Scientist: The target is a U2 small nuclear ribonucleoprotein B-like protein from Bilateria, possibly just one domain: MKGTYVERPKLPRSDEPKKKKKEKRMIPTNAVNAAGIPHSALAEQPPNNILFLTNLPPETTAPMVQVLFTQFSGFKEARLVPGRHDIAFVEFETEYQAGMAKDSLQGFKISPTNSIKITYAKK

The starting binder is a nanobody: QVQLQESGGGLVQPGGSLRLSCAASGSISSMDGAGWYRQAPGKQREPVAISTRGRSPEYAEPVKGRFTISRDNAQNKVYLQMNSLKPEDTAVYYCWLLFLSRHSISWGQGTQVTVSS

In silico complex, binder last:
Amino acid sequence: MKGTYVERPKLPRSDEPKKKKKEKRMIPTNAVNAAGIPHSALAEQPPNNILFLTNLPPETTAPMVQVLFTQFSGFKEARLVPGRHDIAFVEFETEYQAGMAKDSLQGFKISPTNSIKITYAKK
Amino acid sequence: QVQLQESGGGLVQPGGSLRLSCAASGSISSMDGAGWYRQAPGKQREPVAISTRGRSPEYAEPVKGRFTISRDNAQNKVYLQMNSLKPEDTAVYYCWLLFLSRHSISWGQGTQVTVSS
Repeated sequence: MKGTYVERPKLPRSDEPKKKKKEKRMIPTNAVNAAGIPHSALAEQPPNNILFLTNLPPETTAPMVQVLFTQFSGFKEARLVPGRHDIAFVEFETEYQAGMAKDSLQGFKISPTNSIKITYAKK
Repeated sequence: QVQLQESGGGLVQPGGSLRLSCAASGSISSMDGAGWYRQAPGKQREPVAISTRGRSPEYAEPVKGRFTISRDNAQNKVYLQMNSLKPEDTAVYYCWLLFLSRHSISWGQGTQVTVSS
């Protein structure tokens, strides 16, 4: 048996998701609050594996939201809120995956008059 | 701008079959997803079938085994084959197509399906 075991170099960024987030969020403090968050991200919640969607038209159904988000790795579920047609929650396996989908679908025109606004849910 | 045209609806007896078609017109990219939903008068709309690029189709429980969604990506058409139709399948059926490259969904105008003795 000629199994070739390739030794992978120990890269400082072997935890690249962490590296990226750490590098990008290093400002946790410095840029966070108190006016410290880098610029105007004061209203935005920190990353979360659950996304909060708003500005949905009355015709929205959970399966339609599912189709939008199932294109992204880690999608778990889309849920509408009883009594509120204009909002939904979308859950991913990880916050990194949720963030990828959030950035890709921000402002998606779900109807001629509505573009989806996506934020991280509060948790 | 993408326009959608549904066809294939009509009146059919219980146990019958219909094939709905949804065609996109205009200059368009490949479809990334497609689906059908239906709404009977006075009822909430309900999903029927979903076809997503790279994944198996999904169906609402009441239609599993009777309805089949399929796509012709070369012609940007989506079909819904409806077999063993029942009176409770009576509704307006709407298609929708997802075009990620256009950052939008296109919605159909609807086609009536009536299942009656």

Where is the site?

Colleague: It spans the target's helical stretch from P63 to Q71, helical S104 and L105, the strand from G107 to S111, and nearby loops. Numbering is sequential along each chain, with no antibody scheme. All structures and binding effects here are computed, and none is measured. The starting nanobody has no reliable pose.

Scientist: What does E58K+L98G+I105L do to the binder?

Colleague: It is predicted to be harmful. It reverses a CDR2 charge, removes one CDR3 side chain and reshapes another. Neither version docks convincingly, so contacts cannot explain the loss.

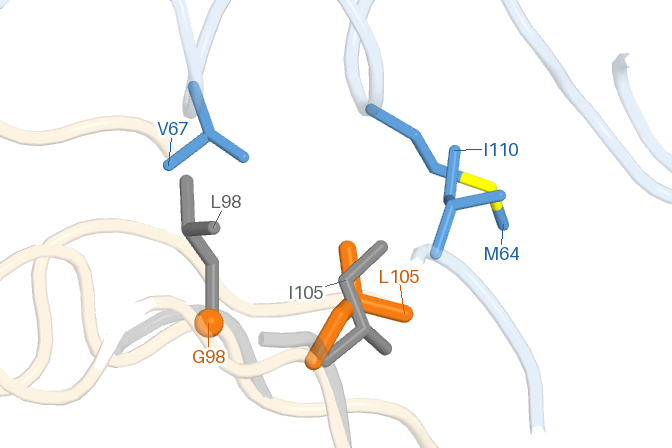
I105L and L98G near target M64, V67 and I110, with old side chains gray, new ones orange and target residues blue. Dashes in these pictures mark polar contacts in a single prediction; the description keeps to bonds found in a majority of the models.

Scientist: And D32N+L98F+S104E?

Colleague: That is a predicted gain, and it becomes the parent sequence, the best so far and the basis for further substitutions. A credible pose appears. In CDR3, F98 lies against target V67, L68, Q71 and F108, a largely hydrophobic patch suited to an aromatic ring. CDR1's N32 hydrogen-bonds to target Q71, while binder E104 only grazes the strand. The three share the credit.

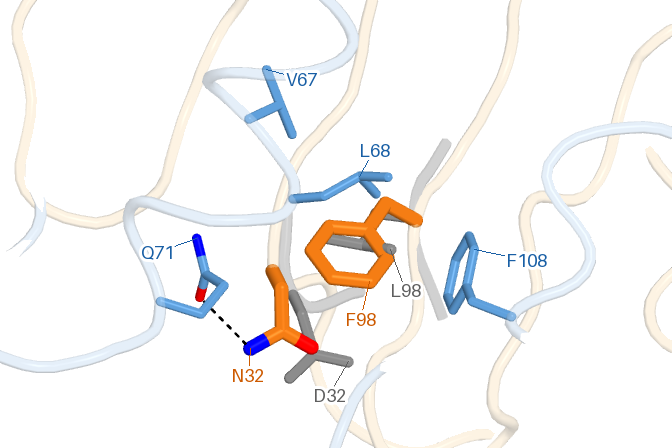
L98F and D32N with target V67, L68, Q71 and F108.

Scientist: What about M31A?

Colleague: It is expected to reduce affinity sharply. The pose becomes unreliable, although M31 has no stable target contact to lose. Perhaps it supports CDR1 in this parent sequence.

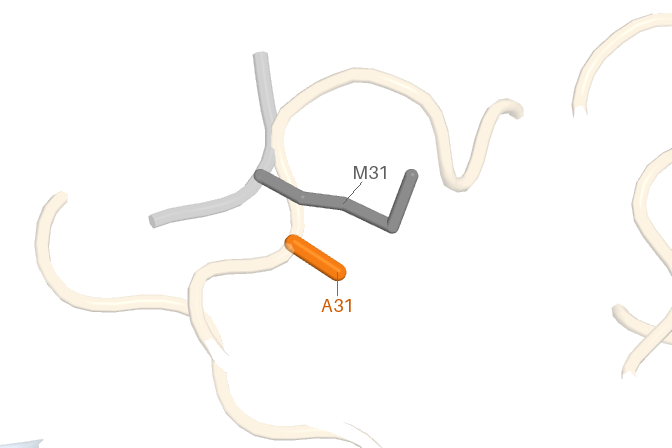
M31A, with no target residue close enough to draw.

Scientist: How does R55N+F98L+L100G fare?

Colleague: A large predicted loss. In the parent sequence, binder R55 rests on target T70, L100 on F72, and F98 on the hydrophobic patch. All three shrink and no dependable pose remains, plausibly because too little packing surface is left.

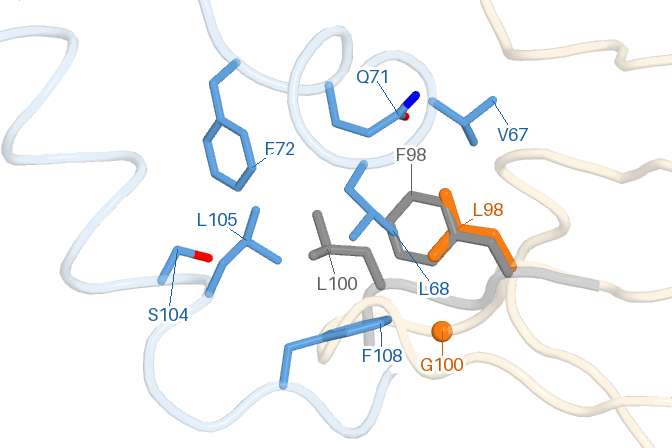
F98L and L100G overlaid on the parent pose, near target V67, L68, Q71, F72 and F108.

Scientist: And G33L+F98L?

Colleague: This candidate is predicted to be very harmful. Again the ring goes and the pose with it. But CDR1's G33 sits just beside target V67, where leucine may not fit, so either substitution could be responsible.

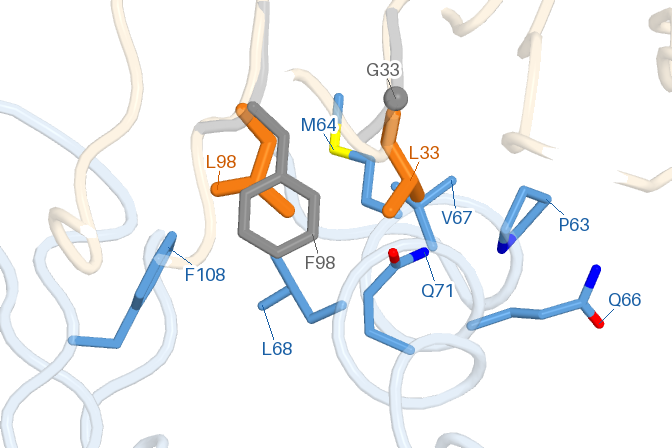
F98L and G33L overlaid on the parent pose, near target P63, V67, L68, Q71 and F108.

Scientist: What happens with T52S?

Colleague: It is predicted to be helpful and is carried forward. In CDR2, threonine only brushes target V67, T70 and Q71, whereas serine settles against V67. Dropping a methyl while keeping the hydroxyl may let the loop approach the helix more comfortably.

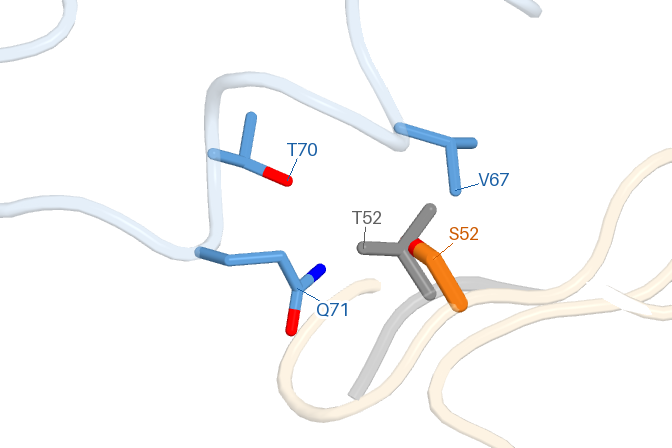
T52S with target V67, T70 and Q71.

Scientist: What about G54R+I105A?

Colleague: It is expected to enhance affinity greatly, giving a new parent sequence. Binder A105 gives up isoleucine's contacts with target M64 and L68 but keeps F108, I110 and a backbone hydrogen bond to K109. R54 makes no lasting contact.

Elsewhere, binder Y37 gains a hydrogen bond to target T61 and packing on M64, and S52 bonds to Q71. Binder N32 loses its bond to Q71, and R45 its salt bridge to target E59. The smaller side chain may let the nanobody reseat, though neither substitution is isolated.

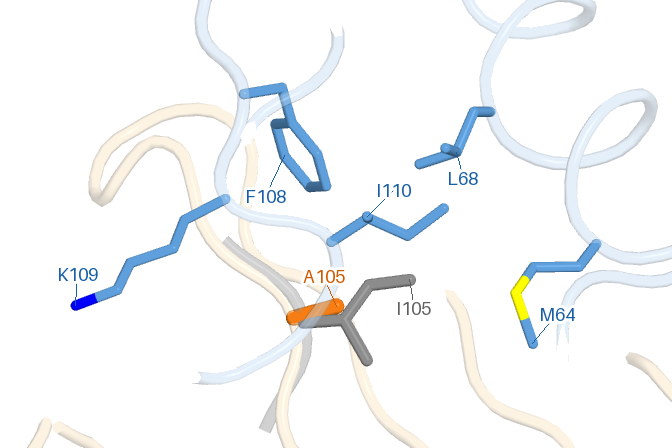
I105A with target M64, L68, F108, K109 and I110.

Scientist: And R55K+H103Q?

Colleague: The pair is predicted to be harmless, with no clear gain, so the parent sequence stays. Binder K55 rests on target T70 as arginine does. In CDR3, Q103 loses histidine's packing on target L105 but keeps F108 and the backbone bond to K109. Its other hydrogen bond moves from the backbone of target Q106 to that of S104, suggesting that glutamine can fill a similar polar role.

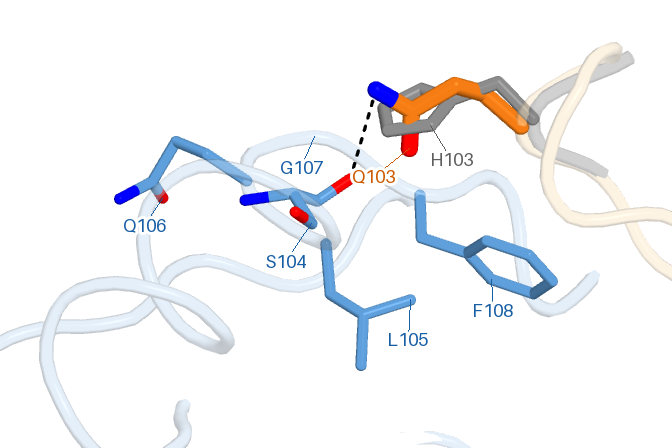
H103Q with target S104, L105, Q106, G107 and F108.

Scientist: How about N32D+L100G+H103R?

Colleague: That brings a large predicted loss. Binder D32 and G100 both lose touch with target Q71. R103 bonds to the target backbone at S104, Q106 and K109 but no longer packs on L105 or F108. Binder I50 also leaves target V67, and the S52 bond to Q71 breaks. Extra hydrogen bonding apparently cannot replace that much packing.

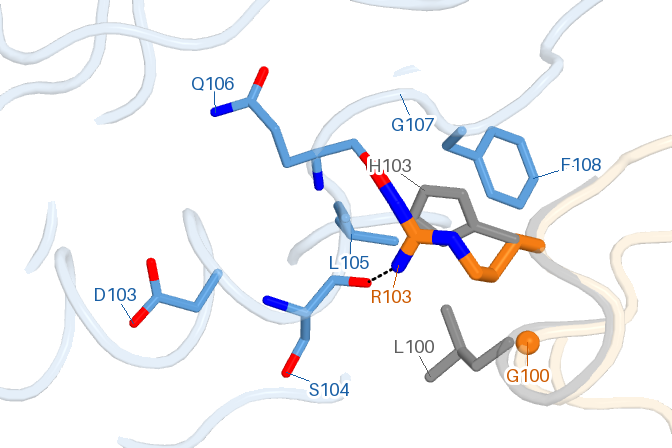
H103R and L100G near target S104, L105, Q106 and F108.

Scientist: What comes of E58W+L100F+A105G?

Colleague: Affinity is expected to fall steeply. CDR2's W58 trades a hydrogen bond to target Q66 for packing on P63, and F100 reaches target L105 as well as Q71. Binder G105 keeps its backbone bond but loses target F108 and I110, while F98 and S52 lose Q71. Alanine's methyl may matter for both packing and backbone rigidity.

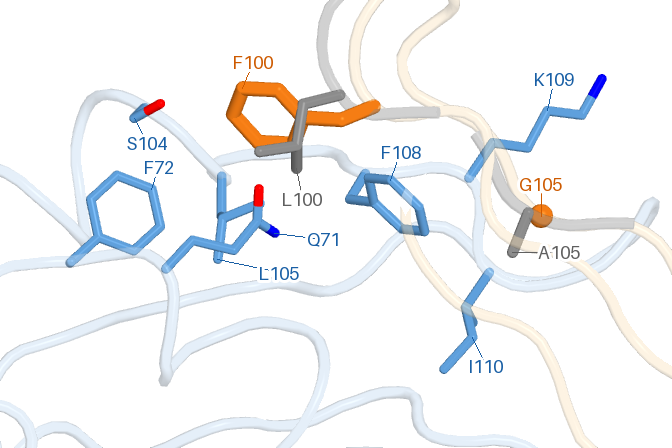
L100F and A105G near target Q71, L105, F108, K109 and I110.

Scientist: And I50S+R55K+F98M?

Colleague: It is predicted to be roughly neutral and is not kept. In CDR2, S50 only skims target P63 and V67, where isoleucine packs, and K55 loosens from T70. M98 covers target L68, Q71 and F108, so a flexible hydrophobic chain can apparently stand in for the ring. Binder S52 and E58 lose their hydrogen bonds, perhaps offset by new contacts from N32, P47 and R54.

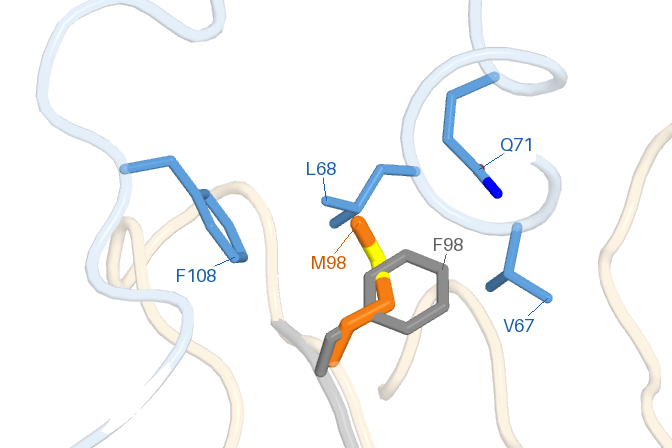
F98M with target V67, L68, Q71 and F108.

Scientist: What does I50F+F98R do?

Colleague: It is predicted to be severely harmful. No trustworthy pose remains. Arginine would put a charge against target V67 and L68, and phenylalanine may crowd P63 and V67. Either could disrupt the fit.

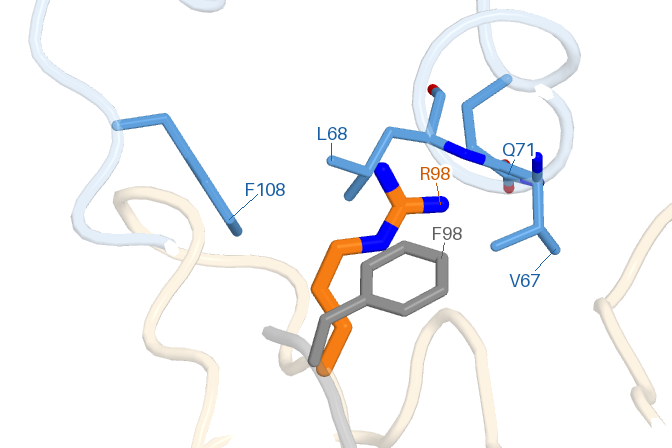
F98R overlaid on the parent pose, with target V67, L68, Q71 and F108.

Scientist: And F98W+L100R?

Colleague: The predicted loss is large. Binder W98 reaches target L105 and F108 but leaves V67, and R100 loses leucine's contact with Q71. The hydrogen bonds from binder Y37 and S52 disappear, as does A105's packing on target I110. The bigger ring may displace the binder, or the charge may be unwelcome.

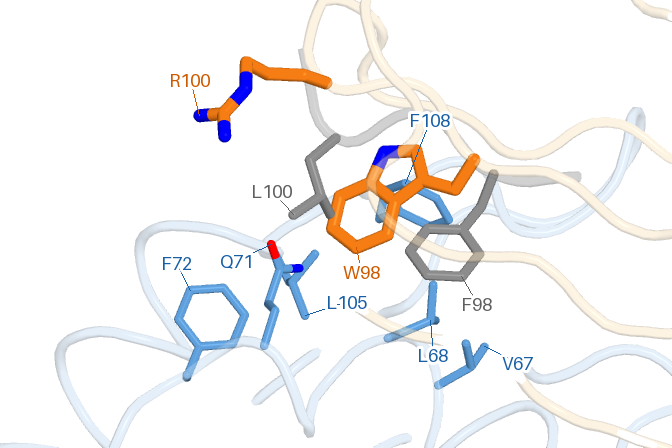
F98W and L100R with target V67, L68, Q71, L105 and F108.

Scientist: How does E104Y+A105F compare?

Colleague: It is expected to reduce affinity substantially. Binder Y104 stays as peripheral as glutamate. F105 adds target L68 to alanine's contacts, yet binder Y37, S52 and E58 all lose hydrogen bonds. Bulk here may prop the nanobody away from the helix, which would fit the earlier predicted gain with alanine.

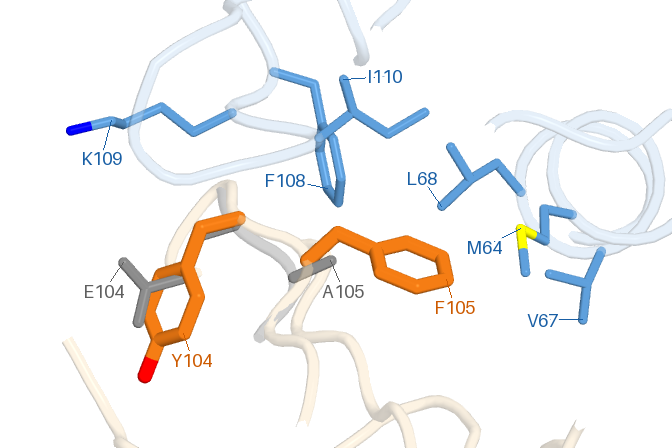
A105F and E104Y near target L68, F108, K109 and I110.

Scientist: What about S52Y+R55Y+F99I?

Colleague: This one is predicted to be strongly harmful. Binder Y52 packs on target V67 and T70 and bonds to Q66 instead of Q71. Y55 scarcely reaches T70, and I99, like phenylalanine, only grazes F108. Binder Y37 loses its bond to target T61 and F98 leaves Q71, suggesting that the tyrosines shift the interface.

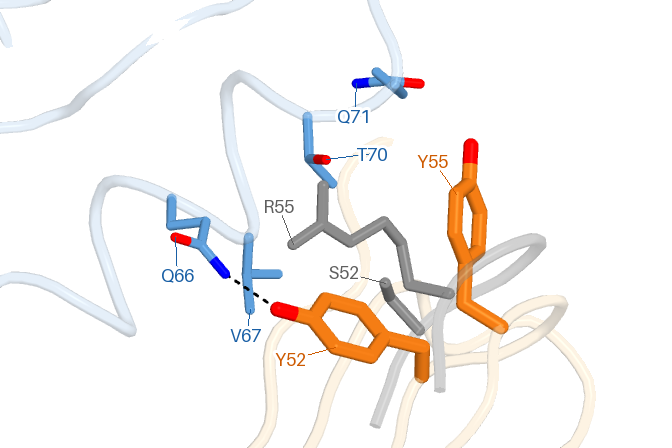
S52Y and R55Y with target Q66, V67, T70 and Q71.

Scientist: And H103I?

Colleague: A large predicted loss follows from that single substitution. Isoleucine keeps target F108 and the backbone bond to K109, but loses L105 and cannot replace histidine's hydrogen bond to the Q106 backbone. Since the glutamine candidate also loses L105 and is tolerated, the missing polar group is the likelier cause.

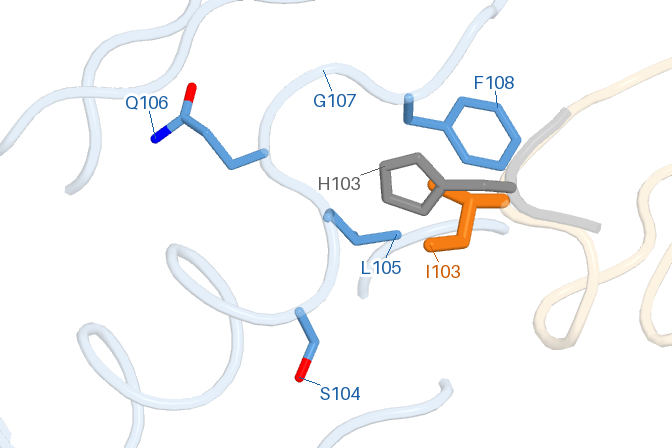
H103I with target S104, L105, Q106, G107 and F108.

Scientist: What happens with F98I+F99M+E104F?

Colleague: Affinity is expected to drop markedly. Binder I98 touches target V67, L68 and F108 but misses Q71. M99 stays marginal, and F104 packs on target K109. Binder I50, S52 and W96 each lose a helix contact, so a shorter, branched residue at 98 may seat the binder less well.

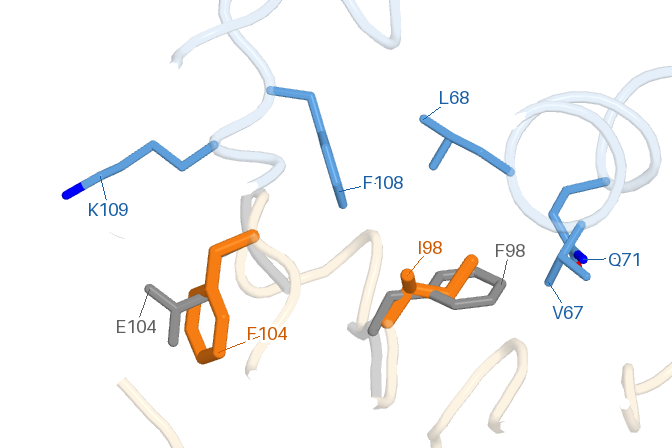
F98I and E104F with target V67, L68, Q71, F108 and K109.

Scientist: And M31A+R55Q+F99W?

Colleague: That is predicted to be helpful and is kept. Where arginine only rests on target T70, binder Q55 hydrogen-bonds to it and packs on V67; an amide suits a hydroxyl partner. Binder R54 gains a bond to the Q71 backbone, though W96 leaves target L68. W99 only brushes F108, and A31 has no stable contact. Q55 is a plausible contributor, but it is not isolated. Contacts do not explain why M31A, so costly alone earlier, is tolerated here.

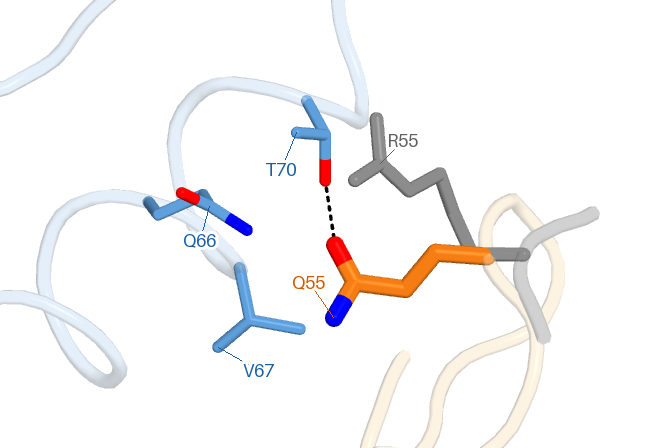
R55Q with target Q66, V67 and T70.

Scientist: Which design is best overall?

Colleague: That last candidate, with a confidently modelled interface and a large predicted gain over the start. It carries M31A+D32N+T52S+G54R+R55Q+L98F+F99W+S104E+I105A: QVQLQESGGGLVQPGGSLRLSCAASGSISSANGAGWYRQAPGKQREPVAISSRRQSPEYAEPVKGRFTISRDNAQNKVYLQMNSLKPEDTAVYYCWLFWLSRHEASWGQGTQVTVSS

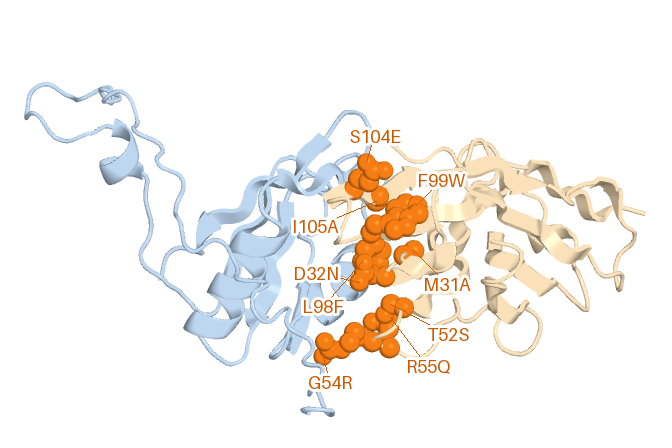
The final complex, with the target pale blue, the binder pale orange and side chains that differ from the start as orange spheres.

Scientist: So what does this target want from a binder?

Colleague: The predictions favor hydrophobic cover over the helix: phenylalanine at binder 98, or possibly methionine, against target V67, L68, Q71 and F108. Binder I50, W96 and L100 support it, as do framework Y37, P47 and W107. Along the helix's polar side, they favor a small serine at binder 52 bonding to target Q71, with Q55 bonding to T70.

At the strand, binder 103 and 105 pair with the backbone of target K109. The predictions favor a hydrogen-bonding histidine or glutamine at 103, and alanine at 105 against target F108 and I110.

They disfavor isoleucine at binder 103. Less certainly, because these substitutions come in combinations, they disfavor bulk at 52 or 105, glycine at 100 or 105, arginine at 98, 100 or 103, and leucine, isoleucine or tryptophan at 98. An added contact seems to help only when the rest of the interface stays seated.